The target is a HEAT repeat domain-containing protein from Pseudomonadota.

Target sequence: MRSRNAVDAEGGFLVLQRIASNRVAELLAEFETETDEGVRCWLLELIGEARSPAGFDLFCEQFAVGRESLRNWGIRGLQLLATPEARSFLYERGLPRTPA

Starting nanobody, numbered sequentially along the chain: EVQLLESGGGLVQAGDSLRLSCAASGRTFSIYATGWFRQAPGKEREFVAAINRFSGRTYYADSVKGRFTISRDNAKNTVYLQMNSLKPEDTAIYYCAATTRVSALDPSDESQYDYWGQGTQVTVSS

A model of the two together, with the target as the first chain:
């Protein structure tokens, strides 16, 4: 659980009290328009922690085209999601299916 | 920008197969998903199939499941629609569409696609 007041500043760019599948769409929309790589990494981390299937395609994209940090967060998102699809994607590419 | 060009349409008989191609050019690595839509005379355009570029996940309208297969060749920037067991009700102009938006979570929603081809005619006679 996160306090909205404590994280409304610059470092608390996205404070979502609730990380549910219907809230992931809002995080995806924010990721789509965000240009700051640091904030994009934060968004991708939050989407990964939601463990929602709605993030699957984005994690695959960031693995394929993301720069260093974004790529790693994409892999992490797939590992956290742990669906059969995500595990197969990681396995086919020689990536660990569980976080280090 | 992304440009899309459909090909492979034509006149066939019921029961025949046909393969449509959608060749993408321009900023193709920004494409997130590609879909096929179709519009029969006097009807609204409807979703047929879609594929995510990176995950390879596919989606189909109920009316084509088991008969149509969408696939991709990322090296050629081309998406294919294999249409088997064609019926007269499959007669339509088939449009290829692409989205670059990661928030486009509903592949059947045509408003989520920003780039469209000109369409290719498929006519299935009985």
């Amino acid at each position: 659980m996160r306090s909205r007041n404590a994280v409304d500043a610059e470092g608390g760019f996205l404070v979502l009290q609730r990380i549910a599948s219907n809230r992931v769409a809002e995080l995806l929309a924010e990721f789509e328009t965000e240009t700051d790589e640091g904030v994009r990494c934060w968004l991708l981390e939050l989407i990964g922690e939601a463990r929602s299937p709605a993030g699957f395609d984005l994690f695959c994209e960031q693995f394929a085209v993301g720069r260093e940090s974004l790529r790693n967060w994409g892999i992490r998102g797939l590992q956290l999601l742990a669906t059969p699809e995500a595990r197969s994607f990681l396995y086919e590419r020689g990536l660990p299916r569980t976080p280090a | 920008e992304v440009q899309l060009l459909e090909s492979g349409g034509g006149l066939v008989q019921a029961g025949d197969s046909l393969r449509l191609s959608c060749a993408a050019s321009g900023r193709t690595f920004s494409i997130y998903a590609t879909g096929w839509f179709r519009q029969a005379p006097g009807k609204e355009r409807e979703f047929v199939a879609a594929i995510n570029r990176f995950s390879g996940r596919t989606y189909y309208a109920d009316s084509v499941k088991g008969r149509f297969t969408i696939s991709r060749d990322n090296a050629k920037n081309t998406v294919y629609l294999q249409m088997n067991s064609l019926k007269p009700e499959d007669t339509a102009i088939y449009y290829c569409a692409a989205t670059t938006r990661v928030s486009a979570l509903d592949p059947s929603d045509e408003s989520q696609y920003d780039y469209w081809g000109q369409g290719t005619q498929v006519t299935v006679s009985s």

All structures and binding effects here are model predictions, so experiments might show something different.

Q: The binder's Ser55 (CDR2) lies against target Phe56, Asp57 and Cys60, hydrogen-bonding to Asp57, and Arg101 (CDR3) rests on target Glu32. Do the replacements S55T and R101N disrupt predicted association?

A: Yes, predicted association is disrupted, and no reliable pose emerges. Threonine's extra methyl may crowd a close fit, or asparagine may be a poorer partner for the acidic glutamate.

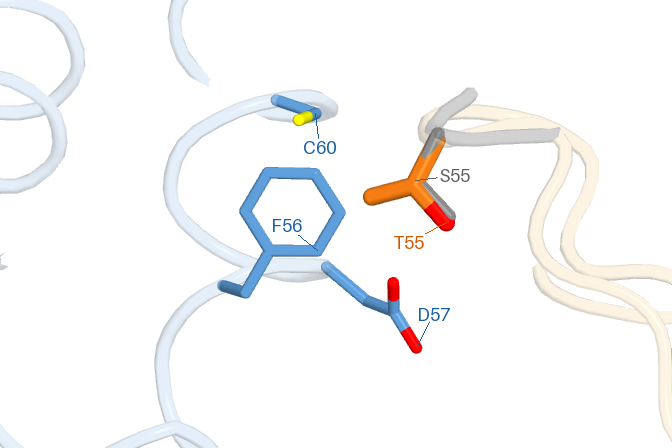
S55T overlaid on the parent pose near target Phe56, Asp57 and Cys60, with the old side chain gray, the new one orange and target residues blue. Here and below, any dashes link polar atoms that lie close in one sampled model; the description keeps to bonds found in a majority of the models.

Q: Binder Tyr32 (CDR1) touches target Asp57 and Glu61 and hydrogen-bonds to the Leu58 backbone, while Val102 (CDR3) touches target Glu32 and Leu58. Would Y32R and V102I, together with S55T, be expected to raise or lower binding relative to the parent sequence?

A: They are predicted to lower it. The model cannot place this variant with confidence. Arginine might seem suited to the acidic neighbors, but it gives up a flat packing surface, and the other replacements add bulk.

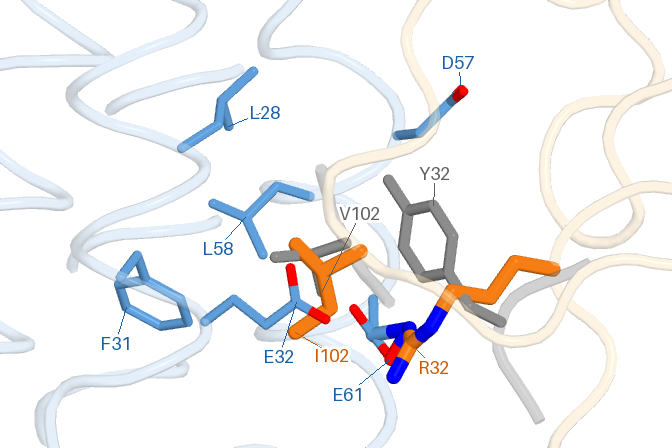
V102I and Y32R with target Leu28, Glu32, Asp57, Leu58 and Glu61.

Q: Binder Tyr59 (CDR2) only grazes target Asp57, which Tyr32 also contacts. Can Y32E with Y59Q be regarded as beneficial?

A: No, the pair is predicted to be detrimental, and the pose is uncertain. A glutamate beside target Asp57 and Glu61 would plausibly be repelled.

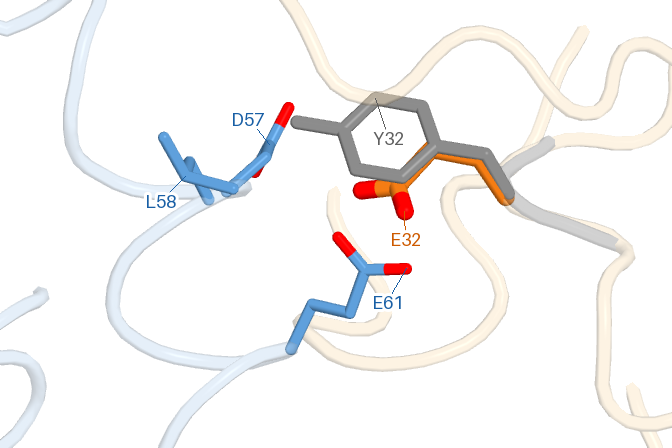
Y32E overlaid on the parent pose near target Asp57, Leu58 and Glu61.

Q: In the binder's CDR2, Phe54 covers a helical patch of target Cys60, Glu61, Ala64 and Val65, and Arg57 forms a salt bridge with target Glu85. Do F54M and R57D compromise modelled binding?

A: Yes, modelled binding is compromised, with no dependable pose. Methionine may cover the patch less well than a ring, and aspartate reverses the charge facing Glu85.

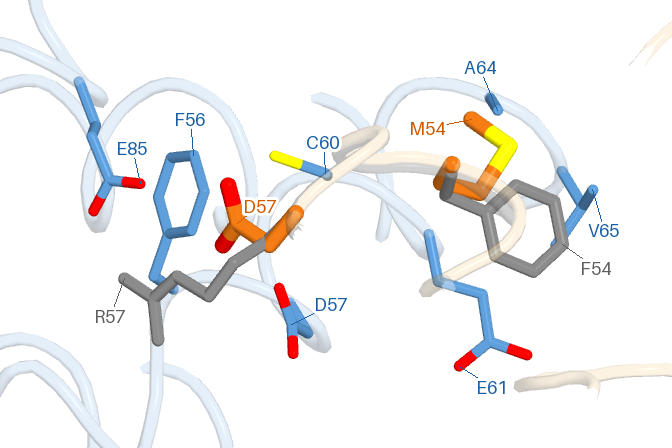
F54M and R57D overlaid on the parent pose near target Cys60, Glu61, Ala64, Val65 and Glu85.

Q: Binder Asn52 (CDR2) hydrogen-bonds to target Asp57. Ser103 (CDR3) hydrogen-bonds to target Glu32 and nestles against Leu28 and Ala29. Are N52D and S103A, along with R57N, predicted to disrupt association?

A: Yes, computed association is weaker and the placement unclear. Each replacement removes a hydrogen-bond donor or positive charge facing a target carboxylate, so any could be responsible.

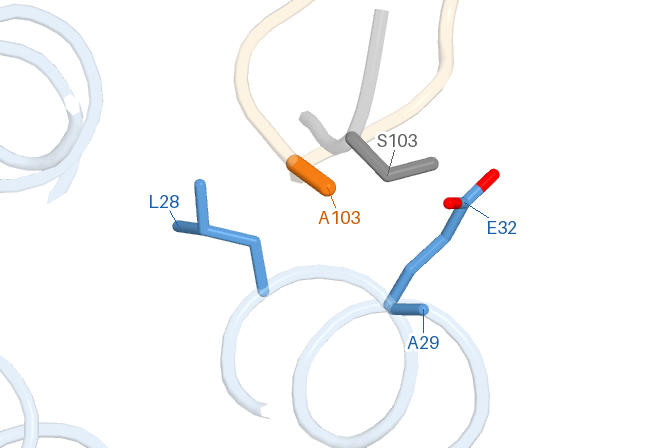
S103A overlaid on the parent pose near target Leu28, Ala29 and Glu32.

Q: Binder Ser30 (CDR1) has no lasting target contact, and Val102 sits against target Glu32 and Leu58. Would S30R with V102P be expected to raise or lower binding?

A: They are predicted to raise it, and both replacements enter the parent sequence. Arg30 makes no lasting contact either, and Pro102 only brushes target Glu32 and Glu61. Binder Asn52 and the Ser103 backbone gain hydrogen bonds to target Glu61, and Arg57 gains one to the target's Pro53 backbone. Meanwhile Tyr32 loses its Asp57 contact and Leu58 bond, and Ser103 leaves Leu28. Proline may reshape the loop, or arginine may complement the acidic surface from a distance; this step cannot separate the two.

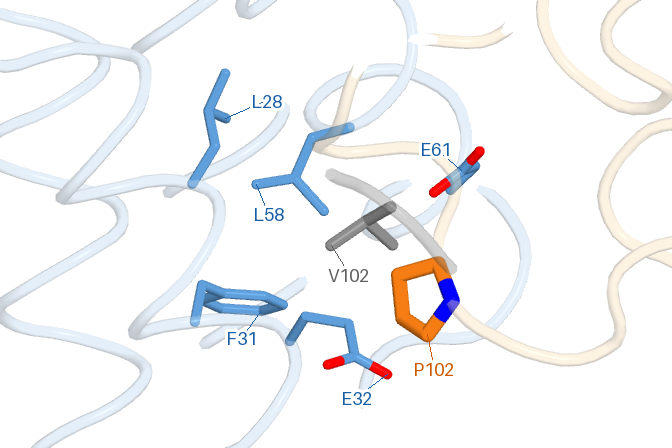
V102P with target Leu28, Phe31, Glu32, Leu58 and Glu61.

Q: Binder Ser55 still bonds to target Asp57, Pro102 skims target Glu32 and Glu61, and Ala104 (CDR3) has no stable contact. Can S55V, P102K and A104Y be regarded as beneficial?

A: No, they are predicted to be strongly detrimental, leaving no credible pose. Valine cannot make serine's hydrogen bond, and the larger CDR3 side chains may not fit.

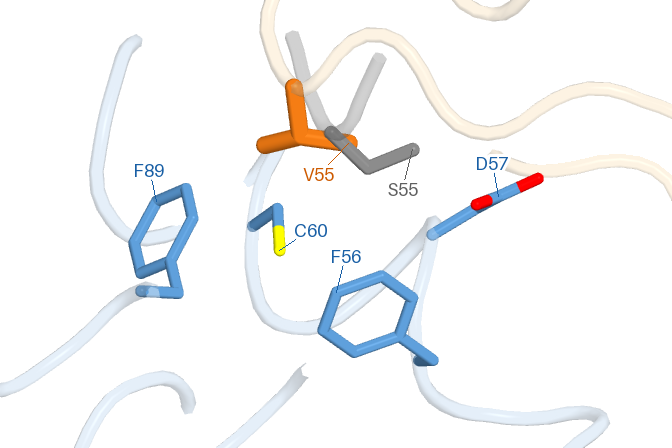
S55V overlaid on the parent pose near target Phe56, Asp57, Cys60 and Phe89.

Q: Binder Tyr32 now rests on target Glu61 and Val65, and Pro102 makes only its light contacts. Do Y32F and P102A compromise computed binding?

A: Yes, predicted binding is severely compromised, and the pose is unresolved. The changes remove a hydroxyl and a backbone constraint, but the parent's contacts do not explain so large a drop.

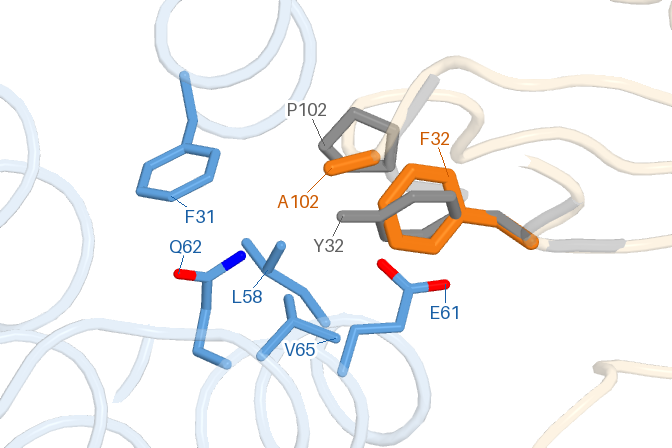
Y32F and P102A overlaid on the parent pose near target Phe31, Leu58, Glu61 and Val65.

Q: In this parent sequence, Tyr59 hydrogen-bonds to target Asp57. Does Y59W, combined with P102L beside target Glu32 and Glu61, disrupt predicted association?

A: Yes, modelled association is greatly disrupted, with no trustworthy placement. Both side chains grow, so crowding is a possible cause.

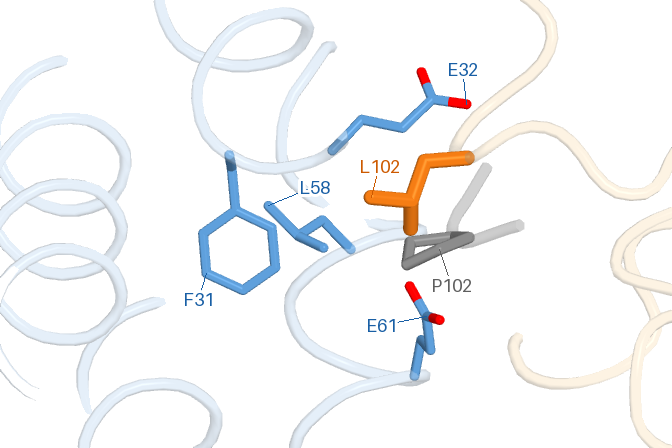
P102L with target Phe31, Glu32, Leu58 and Glu61.

Q: Would Y32F and P102A be expected to raise or lower binding when joined by Y59A, at the tyrosine that bonds to target Asp57?

A: Raise it greatly, the model predicts, and all three join the parent sequence. The pose shifts. Phe32 lies across target Asp57, Leu58 and Glu61, while Ala102 touches Leu58 and makes a backbone hydrogen bond to Glu32. Binder Ser103 settles on target Leu28 and Ala29. Binder Arg57 exchanges its target Glu85 and Pro53 interactions for a salt bridge with Asp57, and Asn52 loses its bond to Glu61.

Since Y32F and P102A fared poorly without it, Y59A makes the difference in this background, although Ala59 has no steady contact. Removing the ring may give Arg57 room to reach the aspartate. Alanine at 102 also has a backbone NH, which proline lacks.

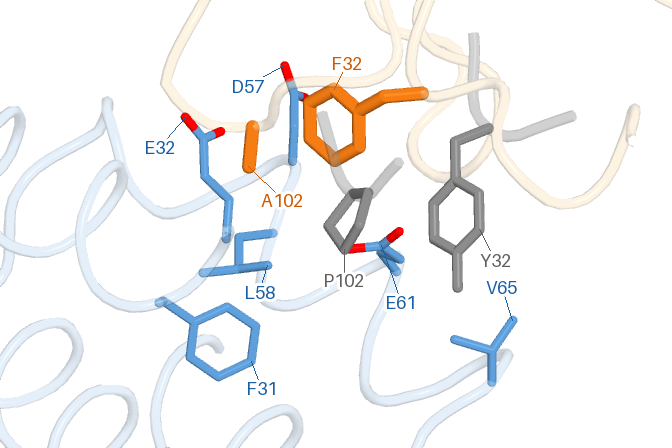
Y32F and P102A with target Glu32, Asp57, Leu58, Glu61 and Val65.

Q: Binder Phe54 covers the patch around target Ala64 and Val65, while Ser55 and Arg57 both touch target Phe56 and engage Asp57. Can F54R, S55T and R57L be regarded as beneficial?

A: No, they are expected to be very detrimental, and no clear pose is found. They put a charge on a largely nonpolar patch and remove the salt bridge, either of which could be costly.

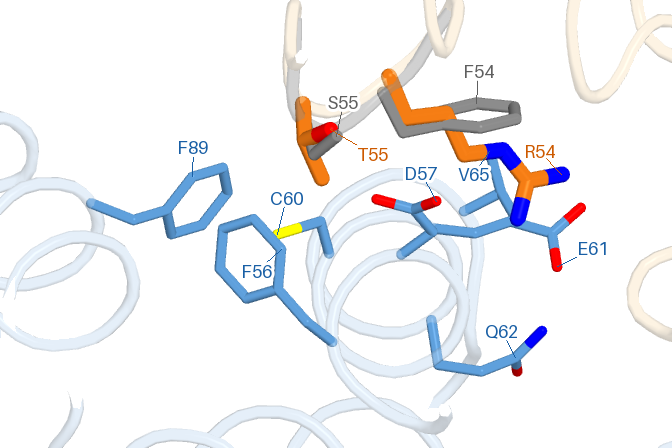
F54R and S55T overlaid on the parent pose near target Phe56, Asp57, Cys60, Glu61 and Val65.

Q: Binder Asn52 and Arg57 meet target Asp57, and Leu105 (CDR3) fits against target Ala25, Leu28 and Ala54. Are N52L, R57L and L105Y predicted to compromise binding?

A: Yes, computed binding is heavily compromised and the placement unreliable. Leucines offer the aspartate no polar partner, and tyrosine may be too large for Leu105's site.

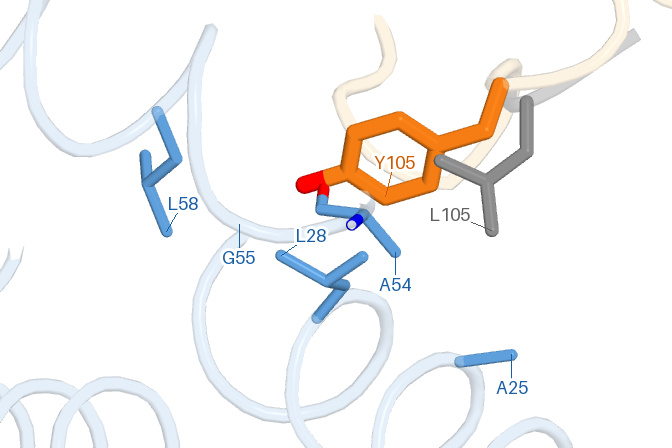
L105Y overlaid on the parent pose near target Ala25, Leu28, Ala54 and Leu58.

Q: Binder Phe32 and Phe54 both lie along the target helix bearing Glu61, and Arg101 touches target Glu32. Do F32M, F54Y and R101N disrupt modelled association?

A: Yes, predicted association falls sharply, with no settled pose. Losing a ring at 32, adding a hydroxyl at 54 or removing the charge at 101 might each contribute.

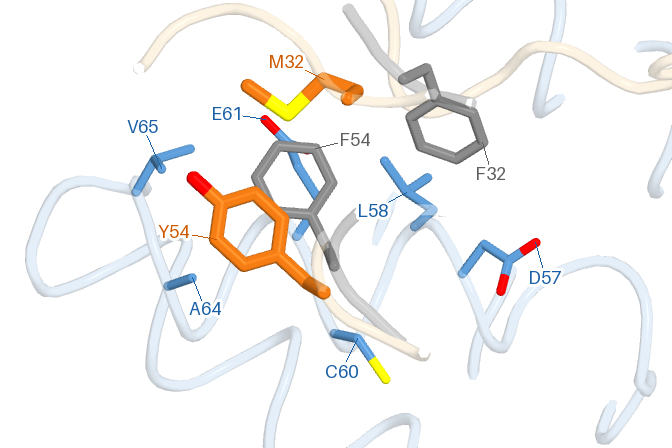
F54Y and F32M with target Asp57, Leu58, Cys60, Glu61, Ala64 and Val65.

Q: Binder Arg53 (CDR2) and Thr99 (CDR3) have no persistent target contacts. Would R53W with T99N be expected to raise or lower binding?

A: Neither; predicted binding stays about the same, and the parent sequence is kept. The new side chains also stay clear of the target, which probably explains the tolerance.

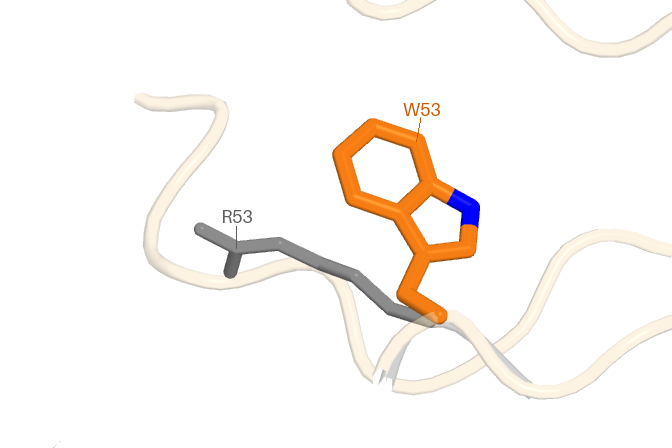
R53W, with no target residue close enough to be drawn.

Q: Binder Phe32 spans target Asp57, Leu58 and Glu61, and Ser55 also bonds to Asp57. Can F32Q with S55D be regarded as beneficial?

A: No, the pair is predicted to be highly detrimental, and the model finds no convincing pose. Aspartate at 55 would face a like charge, and glutamine probably covers Leu58 poorly.

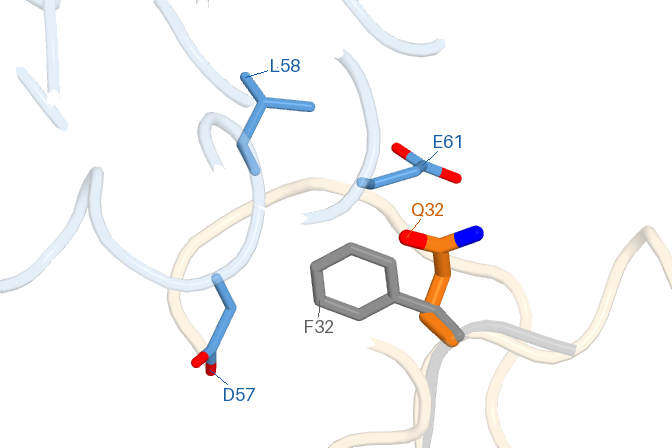
F32Q overlaid on the parent pose near target Asp57, Leu58 and Glu61.

Q: Binder Phe32 contacts target Leu58 and the acids near it, and Leu105 contacts target Ala25, Leu28 and Ala54. Do F32I and L105R compromise predicted binding?

A: Yes, modelled binding drops steeply and the pose is in doubt. Isoleucine is nonpolar but lacks a flat face, and arginine brings charge to a hydrophobic site.

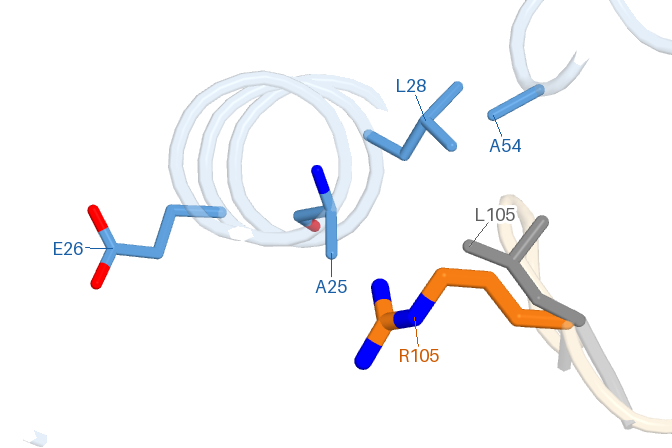
L105R overlaid on the parent pose near target Ala25, Glu26, Leu28 and Ala54.

Q: Binder Arg57 pairs with target Asp57, and Leu105 occupies the site by target Leu28. Do R57Y and L105N disrupt computed association?

A: Yes, predicted association is much weaker, without a reliable placement. Tyrosine cannot keep the salt bridge, and asparagine is probably too polar for the leucine's surroundings.

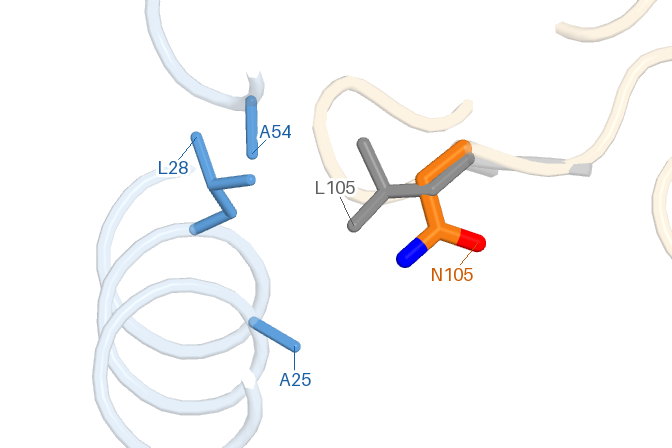
L105N overlaid on the parent pose near target Ala25, Leu28 and Ala54.

Q: Binder Ala102 touches target Leu58 and bonds through its backbone to Glu32, while Leu105 sits against target Ala25, Leu28 and Ala54. Would A102R with L105F be expected to raise or lower binding?

A: They are predicted to lower it greatly. Arg102 forms a salt bridge with target Glu61 in place of alanine's contacts, but Phe105 has no steady contact and binder Arg101 leaves target Glu32. The larger side chains seem to unseat CDR3, and the new salt bridge does not compensate.

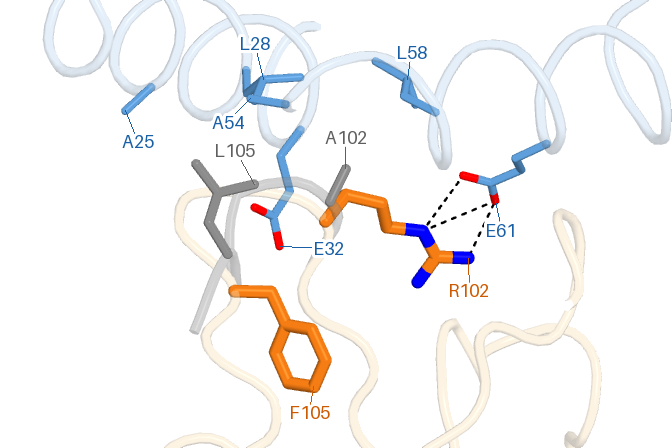
A102R and L105F with target Ala25, Leu28, Glu32, Ala54, Leu58 and Glu61.

The best design carries S30R, Y32F, Y59A and V102A relative to the start. It is predicted to bind far better, with a confidently modelled interface.

Final sequence: EVQLLESGGGLVQAGDSLRLSCAASGRTFRIFATGWFRQAPGKEREFVAAINRFSGRTAYADSVKGRFTISRDNAKNTVYLQMNSLKPEDTAIYYCAATTRASALDPSDESQYDYWGQGTQVTVSS

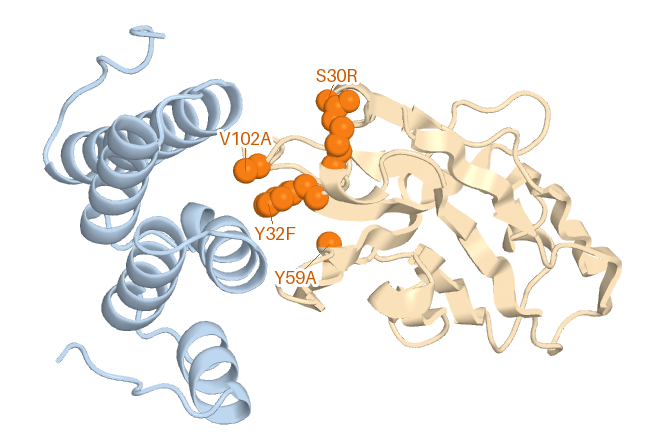
The whole final complex, with the target pale blue, the binder pale orange and side chains that differ from the start as orange spheres.

The predictions favor a binder that covers this target's nonpolar helical patches and gives its acidic residues polar partners. Because replacements came in groups, most single-position preferences are inferences. The packing comes from Phe32 over target Leu58, Phe54 over Cys60, Ala64 and Val65, and a medium aliphatic Leu105 against Ala25, Leu28 and Ala54. Target Asp57 takes a hydrogen bond from the small Ser55 and a salt bridge from Arg57, with Asn52 alongside. Target Glu32 is met by Arg101, the Ala102 backbone and Ser103. With Phe32 and Ala102 in place, a small residue at binder position 59 is favored, while positions 53 and 99 appear tolerant.

The predictions argue against acidic side chains near target Asp57 and Glu61, losing the ring at binder position 32 or 54, giving up Arg57, enlarging Ser55, and putting aromatic, polar or charged residues at 105.